# Reshaping a nanobody against a Leucobacter helix-turn-helix regulator

The surface this nanobody covers is a patch of helices and adjoining loops on a helix-turn-helix transcriptional regulator from Leucobacter. Acidic side chains lie there beside hydrophobic leucine, isoleucine and phenylalanine.

Target sequence: MTKTKSVAAIEIGRRIREARQKLGISREDLSELSEMETTSIGRIERGESSPAVQSIVRLAFALETDPGQFISGITPDAYAPPSHQLKVRDLIRQRREQFGNGG

Starting nanobody: QVQLVESGGGLVQAGGSLRLSCAASGSKRVFRIMGWYRQAPGKERELVAAITLGGITEYADSVKGRFTISRDNAKNTVYLQMNSLKPEDTAVYYCNFIRRGLDYSPDSPDSYWGKGTPVTVSS

Computed backbone of the complex, before any changes:
Amino acid sequence: MTKTKSVAAIEIGRRIREARQKLGISREDLSELSEMETTSIGRIERGESSPAVQSIVRLAFALETDPGQFISGITPDAYAPPSHQLKVRDLIRQRREQFGNGG
Amino acid sequence: QVQLVESGGGLVQAGGSLRLSCAASGSKRVFRIMGWYRQAPGKERELVAAITLGGITEYADSVKGRFTISRDNAKNTVYLQMNSLKPEDTAVYYCNFIRRGLDYSPDSPDSYWGKGTPVTVSS
Repeated sequence: MTKTKSVAAIEIGRRIREARQKLGISREDLSELSEMETTSIGRIERGESSPAVQSIVRLAFALETDPGQFISGITPDAYAPPSHQLKVRDLIRQRREQFGNGG
Repeated sequence: QVQLVESGGGLVQAGGSLRLSCAASGSKRVFRIMGWYRQAPGKERELVAAITLGGITEYADSVKGRFTISRDNAKNTVYLQMNSLKPEDTAVYYCNFIRRGLDYSPDSPDSYWGKGTPVTVSS
């Protein structure tokens, strides 16, 4: 079934969808240009799948976009578990950083 | 199965303007590269202008600043706005569409050609 969406997957998908929409082409058109299945493109655009590097390269080439733009500024913490999966220890650490040790 | 239909050619006085159009018909396909070539009598066919799906353009030096290529992706149509026309621009103009190619070569395996539209620029 669908993997839990990360912030990273959502943002990458949003950028790919925006690039596609800027060109005025359908997901079916992008499927033809990239040689990827339309359903795979749909899942990527919705953040329901984390694209492999090969998929990012294929999509960027088809969309006439630098592949780095799809991942630019994304940091490892964008792959953190959803908030309902936070461990108690992570929550305690966040509180200490928020209240006690500024500077 | 893809047929390219050119229009907008004709006779015009030097200094005038023409707008060429070329539309793909038949099956609905996306085209990575659309372009215009021209061939004057006794000369080889030459690139005039090309445009990618994302709007990157290339122009022959002889037309730069005078001609503008554009495309409408929803209509699978390419346009060539030709201003400040000179007698040297007299030629048959051909549109060329490339479906998935990585280069602008007219010899690409995914290359499609129109029948040509004559343009005559009189003195």

All structures and binding effects here are computed, and none has been tested experimentally. Numbering runs sequentially along each chain, without an antibody scheme.

Initially, in the nanobody's CDR1 loop, Arg29 forms a salt bridge with target Glu32, Val30 rests against target Asp29 and Leu33, and Arg32 contacts target Phe61. In CDR2, Thr52 and the backbone of Leu53 and Gly54 hydrogen-bond to target Glu64. In CDR3, Arg99, Arg100 and Leu102 meet target Glu32, Glu35 and Phe61, respectively. Framework Asn73 hydrogen-bonds to the backbone of target Leu23.

Each step alters the parent, meaning the best design so far.

## Step 1: T52I and G55V

With T52I and G55V, predicted affinity decreases, so the parent stays. Isoleucine lacks the hydroxyl that Thr52 offers target Glu64, while valine adds bulk where Gly55 only grazes that glutamate. Either could be responsible, as the variant has no reliable modeled pose.

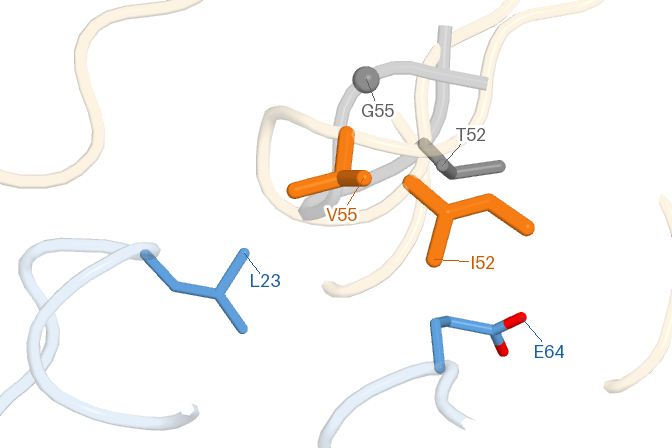
T52I and G55V near target Leu23 and Glu64, with old side chains in gray, new ones in orange and target residues in blue. The close-ups each come from a single predicted structure, whose polar contacts are dashed; a bond that most other predictions lack is treated as absent in the text.

## Step 2: V30I and L53V

V30I and L53V make the nanobody more likely to bind, by the model. Ile30 retains valine's contacts with target Asp29 and Leu33 and also reaches Glu32. Val53 trades leucine's packing against target Leu23 and Ile25 for Leu33 and Glu64, keeping its backbone hydrogen bond.

Elsewhere, binder Asn73 settles against target Ile25, and binder Arg100 gains a salt bridge to target Glu32. Enlarging one hydrophobic side chain while trimming another may seat the loops better, though their shares cannot be separated. Both changes enter the parent.

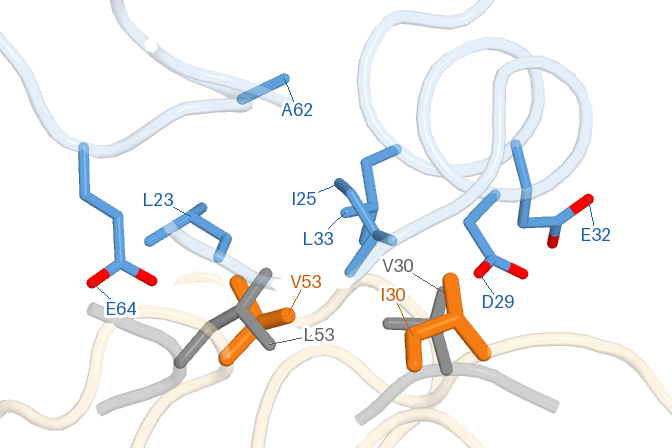
V30I and L53V among target Leu23, Ile25, Asp29, Glu32, Leu33 and Glu64.

## Step 3: R29N and G54N

Pairing R29N with G54N lowers predicted affinity, and neither is kept. Binder Arg29 now only brushes target Glu64's acidic counterpart across the patch, Glu32, whereas the Gly54 backbone bonds to target Glu64 itself. That makes the glycine change the likelier cause, although no dependable pose confirms it.

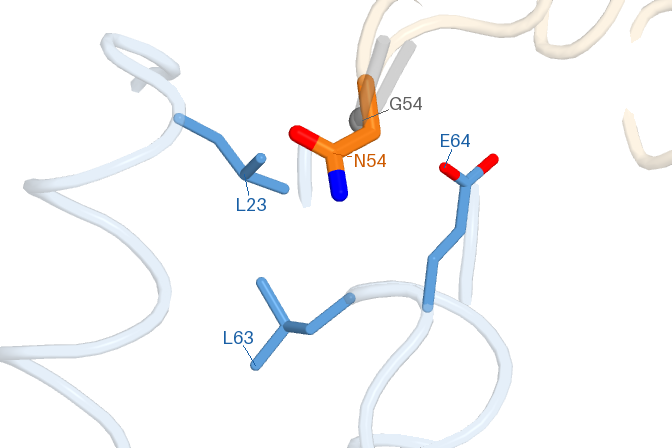
G54N beside target Leu23, Leu63 and Glu64.

## Step 4: G54Y and I56S

Predicted affinity falls sharply with G54Y and I56S, and both are dropped. Binder Ile56 has only marginal contact with target Glu64, but tyrosine puts a large ring where the Gly54 backbone bonds to it. Crowding is plausible, though the variant's placement is uncertain.

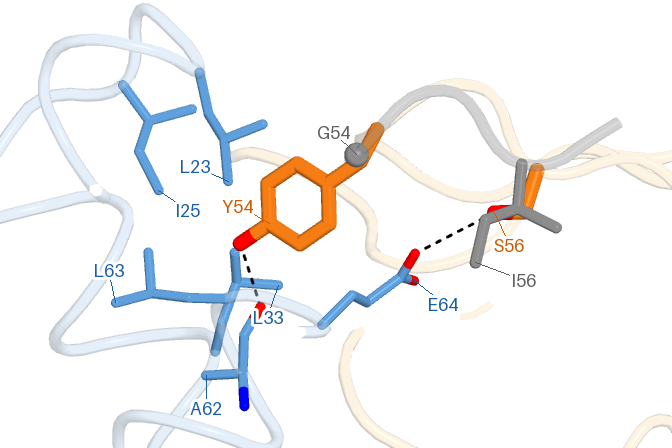
G54Y and I56S with target residues including Ala62, Leu63 and Glu64.

## Step 5: V53L and G54T

The V53L and G54T variant is less likely to bind, by the model, and is set aside. In the parent, both positions make backbone hydrogen bonds to target Glu64. No trustworthy pose emerges, but leucine was accommodated in the starting design, so suspicion falls more on the branched threonine.

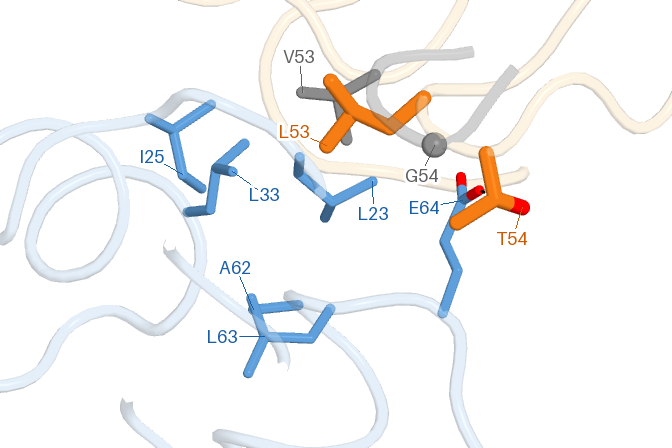
V53L and G54T near target Leu23, Ile25, Leu33 and Glu64.

## Step 6: R32L and R100K

R32L with R100K brings a large decrease in predicted affinity. In the parent, which stays, Arg32 lies against target Leu33 and Phe61 and hydrogen-bonds to the Leu33 backbone, while Arg100 pairs with target Glu32. Leucine's side chain cannot make that hydrogen bond, and lysine keeps the charge but alters its geometry. Without a credible pose, either may be at fault.

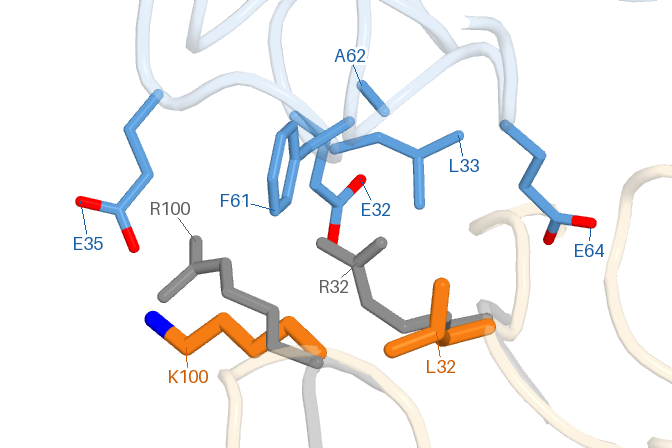
R32L and R100K alongside target Glu32, Leu33, Glu35 and Phe61.

## Step 7: R29S and G54Y

By the model, R29S and G54Y leave the nanobody far less likely to bind, and neither carries forward. Serine replaces an arginine that only skims target Glu32, while tyrosine again replaces the glycine bonded to target Glu64. The pose is unresolved, but the parallel with step 4 points toward tyrosine.

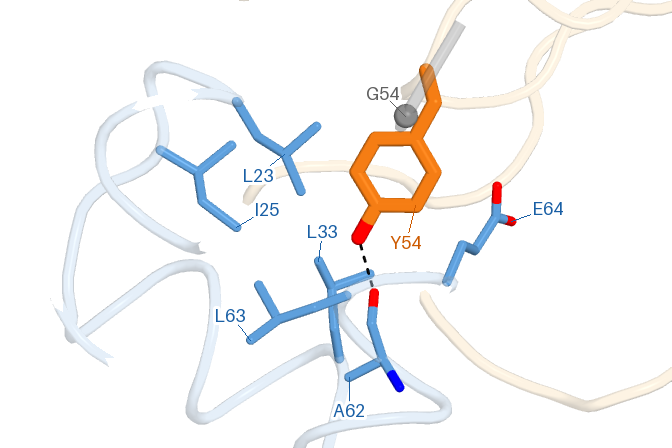
G54Y with target Leu23, Ile25, Leu33, Ala62, Leu63 and Glu64.

## Step 8: I56V

I56V leaves predicted affinity about the same. Both isoleucine and valine sit at the fringe of target Glu64, so the missing methyl group probably contributes little. The parent keeps Ile56.

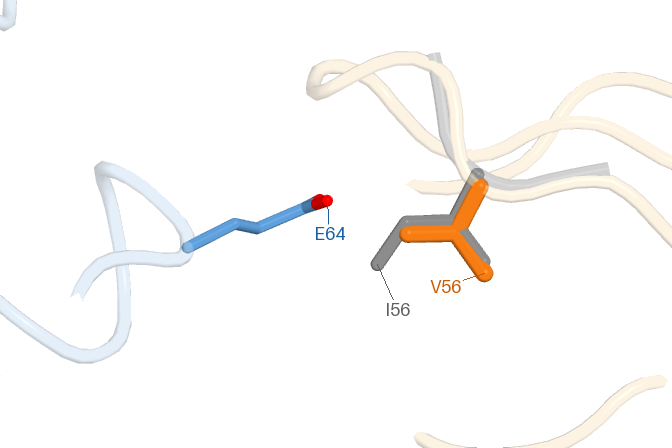
I56V near target Glu64.

## Step 9: R29L and V53G

After R29L and V53G, predicted affinity drops steeply, and the parent is retained. Binder Arg29 has little contact with target Glu32 to lose, but glycine removes the side chain that Val53 sets against target Leu33 and Glu64. Lost packing and a looser loop could explain the result, though the model cannot place this variant reliably.

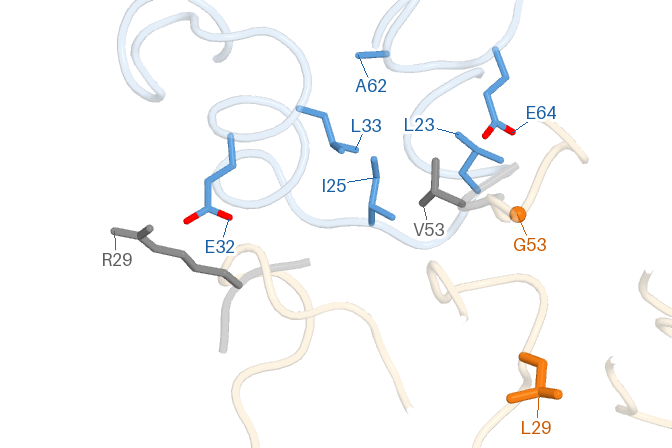
V53G and R29L among target residues including Glu32, Leu33 and Glu64.

## Step 10: R32W

R32W alone makes binding much less likely, by the model, and is rejected. Binder Arg32 combines packing against target Leu33 and Phe61 with a hydrogen bond to the Leu33 backbone. Tryptophan yields no convincing pose, and its rigid ring probably cannot do both jobs as the flexible arginine does.

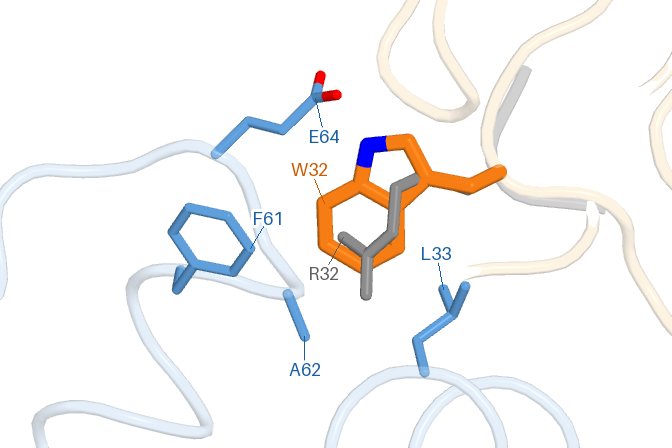
R32W beside target Leu33, Phe61, Ala62 and Glu64.

## Step 11: K28N

Predicted affinity is essentially unchanged by K28N. Lysine hardly reaches target Asp29, and the same holds for asparagine, suggesting that a charge adds little until it engages a partner. Lys28 stays in the parent.

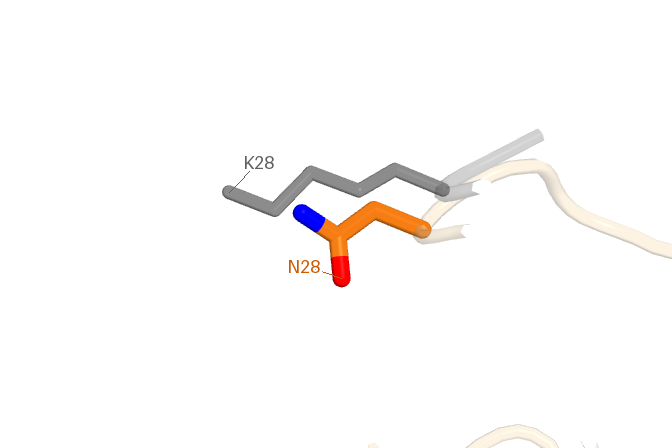
K28N, with no target residue close enough to be drawn.

## Step 12: T52I and G55Q

Together, T52I and G55Q decrease predicted affinity, so neither is adopted. Ile52 packs against target Glu64 in place of threonine's hydrogen bond, and Gln55 gains a backbone hydrogen bond to the glutamate that Gly55 only grazed. However, binder Asn73 loses its hold on target Leu23 and Ile25. A new local bond can apparently be outweighed by losses around it.

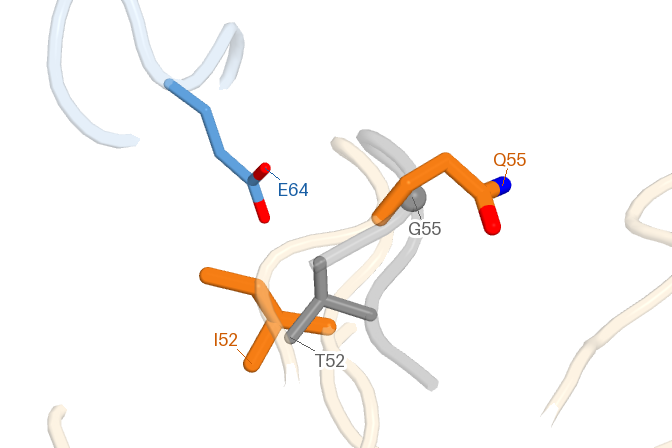
T52I and G55Q next to target Glu64.

## Step 13: T52I and L102W

Combining T52I with L102W greatly reduces predicted affinity, and the parent stands. The Thr52 hydroxyl that bonds to target Glu64 is again removed, and a bulky ring replaces the leucine resting on target Phe61. The fall exceeds those of the other T52I pairs, hinting that tryptophan fits poorly, but there is no firm pose to check.

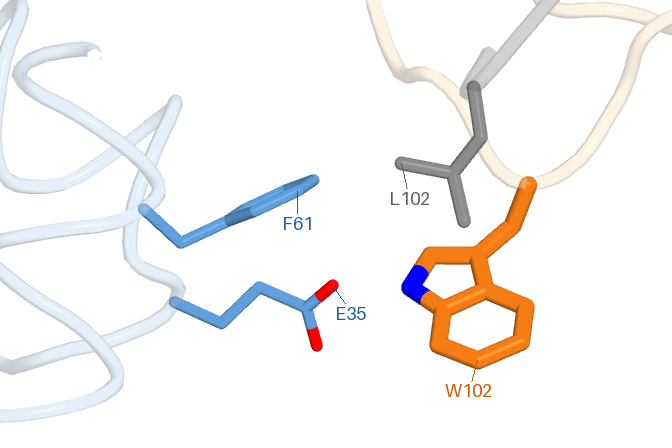
L102W, laid onto the parent's pose, near target Glu35 and Phe61.

## Step 14: I30K

With I30K the nanobody is less likely to bind, by the model, so Ile30 remains. Isoleucine packs against target Asp29, Glu32 and Leu33. Lysine might seem suited to those acids, yet it gives no reliable pose, suggesting that this spot needs hydrophobic shape more than charge.

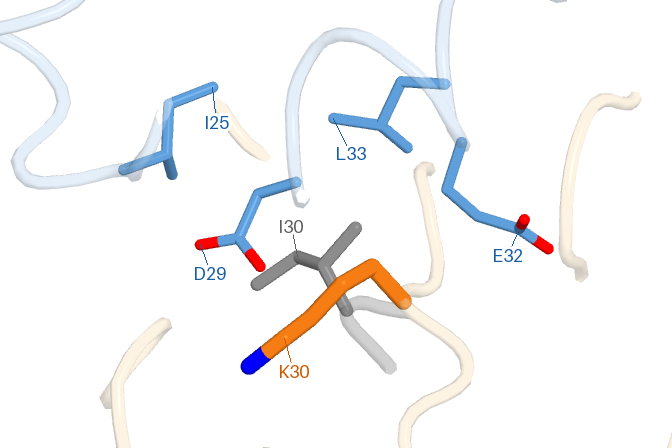
I30K among target Ile25, Asp29, Glu32 and Leu33.

## Step 15: K28R and T52R

Predicted affinity increases with K28R and T52R. Arg28 forms a salt bridge with target Asp29, which lysine scarcely reached. Arg52 replaces threonine's hydrogen bond with packing and a salt bridge to target Glu64.

The binder also gives up Arg32's packing against target Phe61, Val53's backbone bond to target Glu64 and Arg100's salt bridge to target Glu32. Arginine's long reach and broad charged tip, well suited to carboxylates, seem to more than compensate. Both changes join the parent, with the credit belonging to the pair.

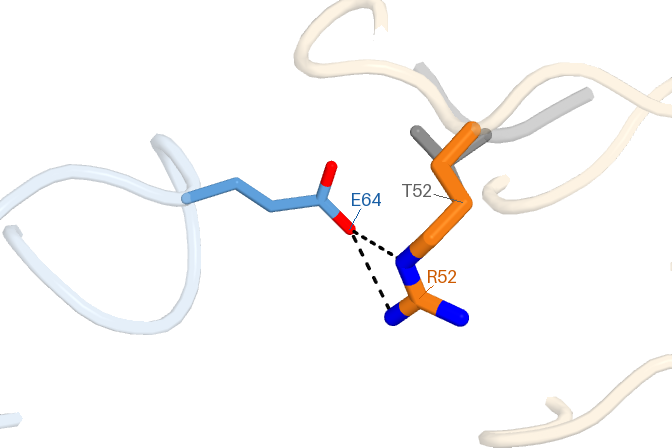
T52R beside target Glu64.

## Step 16: I30L

I30L causes a large decrease in predicted affinity and is discarded. Leucine matches isoleucine in size but branches farther from the backbone. Its pose is uncertain, but the fit against target Asp29, Glu32 and Leu33 appears to depend on shape as well as hydrophobicity.

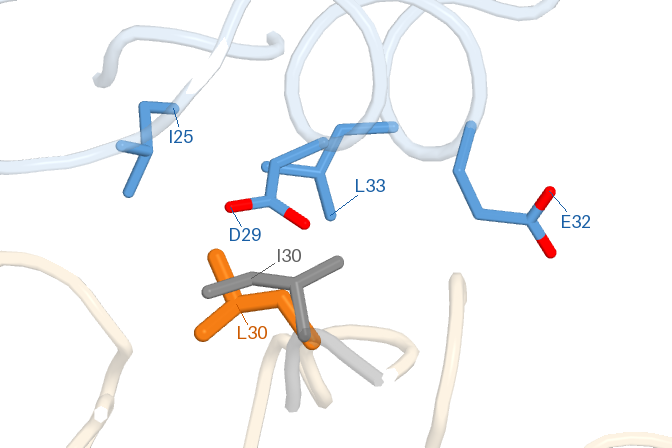
I30L among target Ile25, Asp29, Glu32 and Leu33.

## Step 17: R28L and R52M

R28L and R52M make binding less likely, by the model, and the parent keeps its arginines. Leu28 loses the salt bridge to target Asp29 and merely brushes target Glu32, while Met52 packs against target Glu64 without pairing charges. Binder Asn73 also leaves target Leu23 and Ile25.

Binder Arg29 gains packing against target Glu28 and a salt bridge to target Asp29, and binder Arg32 returns to target Phe61, but these gains seem insufficient.

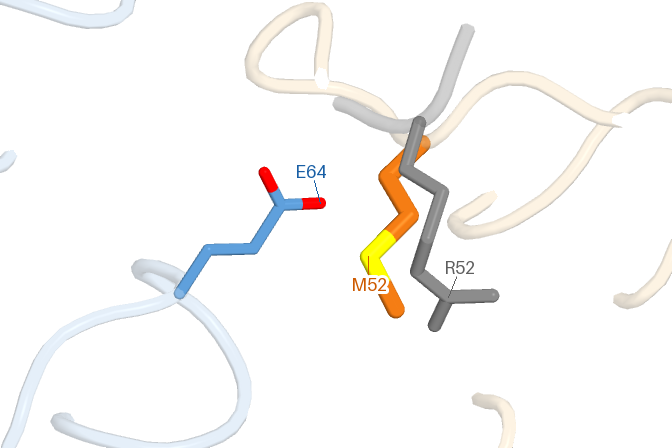
R52M beside target Glu64.

## Step 18: G54L

Under G54L, predicted affinity decreases steeply, so the parent keeps Gly54. This change isolates the glycine whose backbone bonds to target Glu64. As with asparagine, threonine and tyrosine here, no dependable pose results. A side chain may block the close approach or disfavor a backbone bend that glycine allows.

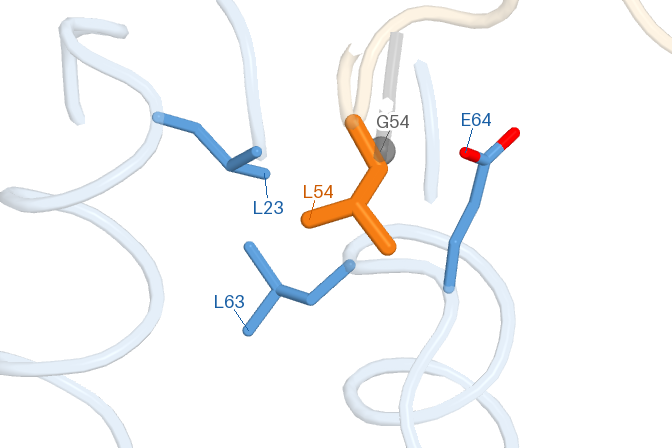
G54L near target Leu23, Leu63 and Glu64.

## Step 19: R99L

R99L makes the nanobody far more likely to bind, by the model, and is kept. Leu99 gives up arginine's salt bridge and has only glancing contact with target Glu32. That glutamate instead gains packing and a salt bridge from binder Arg100, plus a backbone hydrogen bond with binder Ile30. The neighboring arginines may have been competing for it, so that removing one lets the other settle.

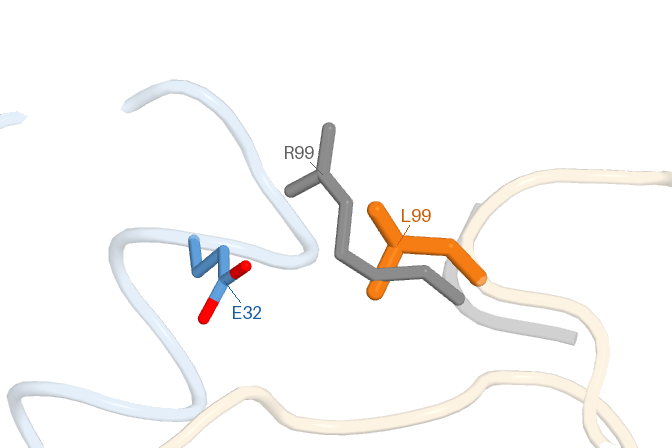
R99L near target Glu32.

## The design with K28R, V30I, T52R, L53V and R99L

The best design combines the changes from steps 2, 15 and 19. Its predicted affinity is far above that of the starting nanobody, and its modeled interface is moderately confident.

Final nanobody: QVQLVESGGGLVQAGGSLRLSCAASGSRRIFRIMGWYRQAPGKERELVAAIRVGGITEYADSVKGRFTISRDNAKNTVYLQMNSLKPEDTAVYYCNFILRGLDYSPDSPDSYWGKGTPVTVSS

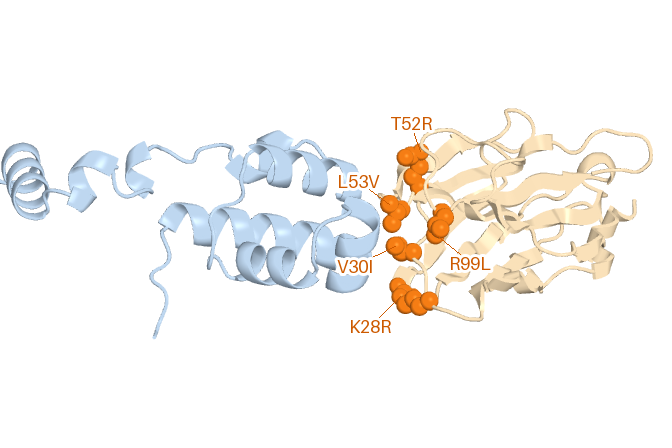
The whole final complex, with the target in pale blue, the binder in pale orange and side chains that differ from the start as orange spheres.

## What this target wants from a binder

The predictions favor arginines that reach the target's acids: binder Arg28 at target Asp29, Arg52 at target Glu64, and Arg29 and Arg100 at target Glu32. Placement seems to matter more than total charge, since leucine does far better than arginine at binder position 99.

Against target Leu33, they favor hydrophobic side chains branched close to the backbone, binder Ile30 and Val53, along with Arg32, which both packs and hydrogen-bonds there. Binder Gly54 brings its backbone to target Glu64, Asn73 holds target Leu23 and Ile25, and Leu102 covers target Phe61.

In the binder, the predictions argue against a side chain at 54, leucine or lysine at 30, and tryptophan at 32. Less directly, paired changes caution against nonpolar residues at 52, glycine at 53 and tryptophan at 102.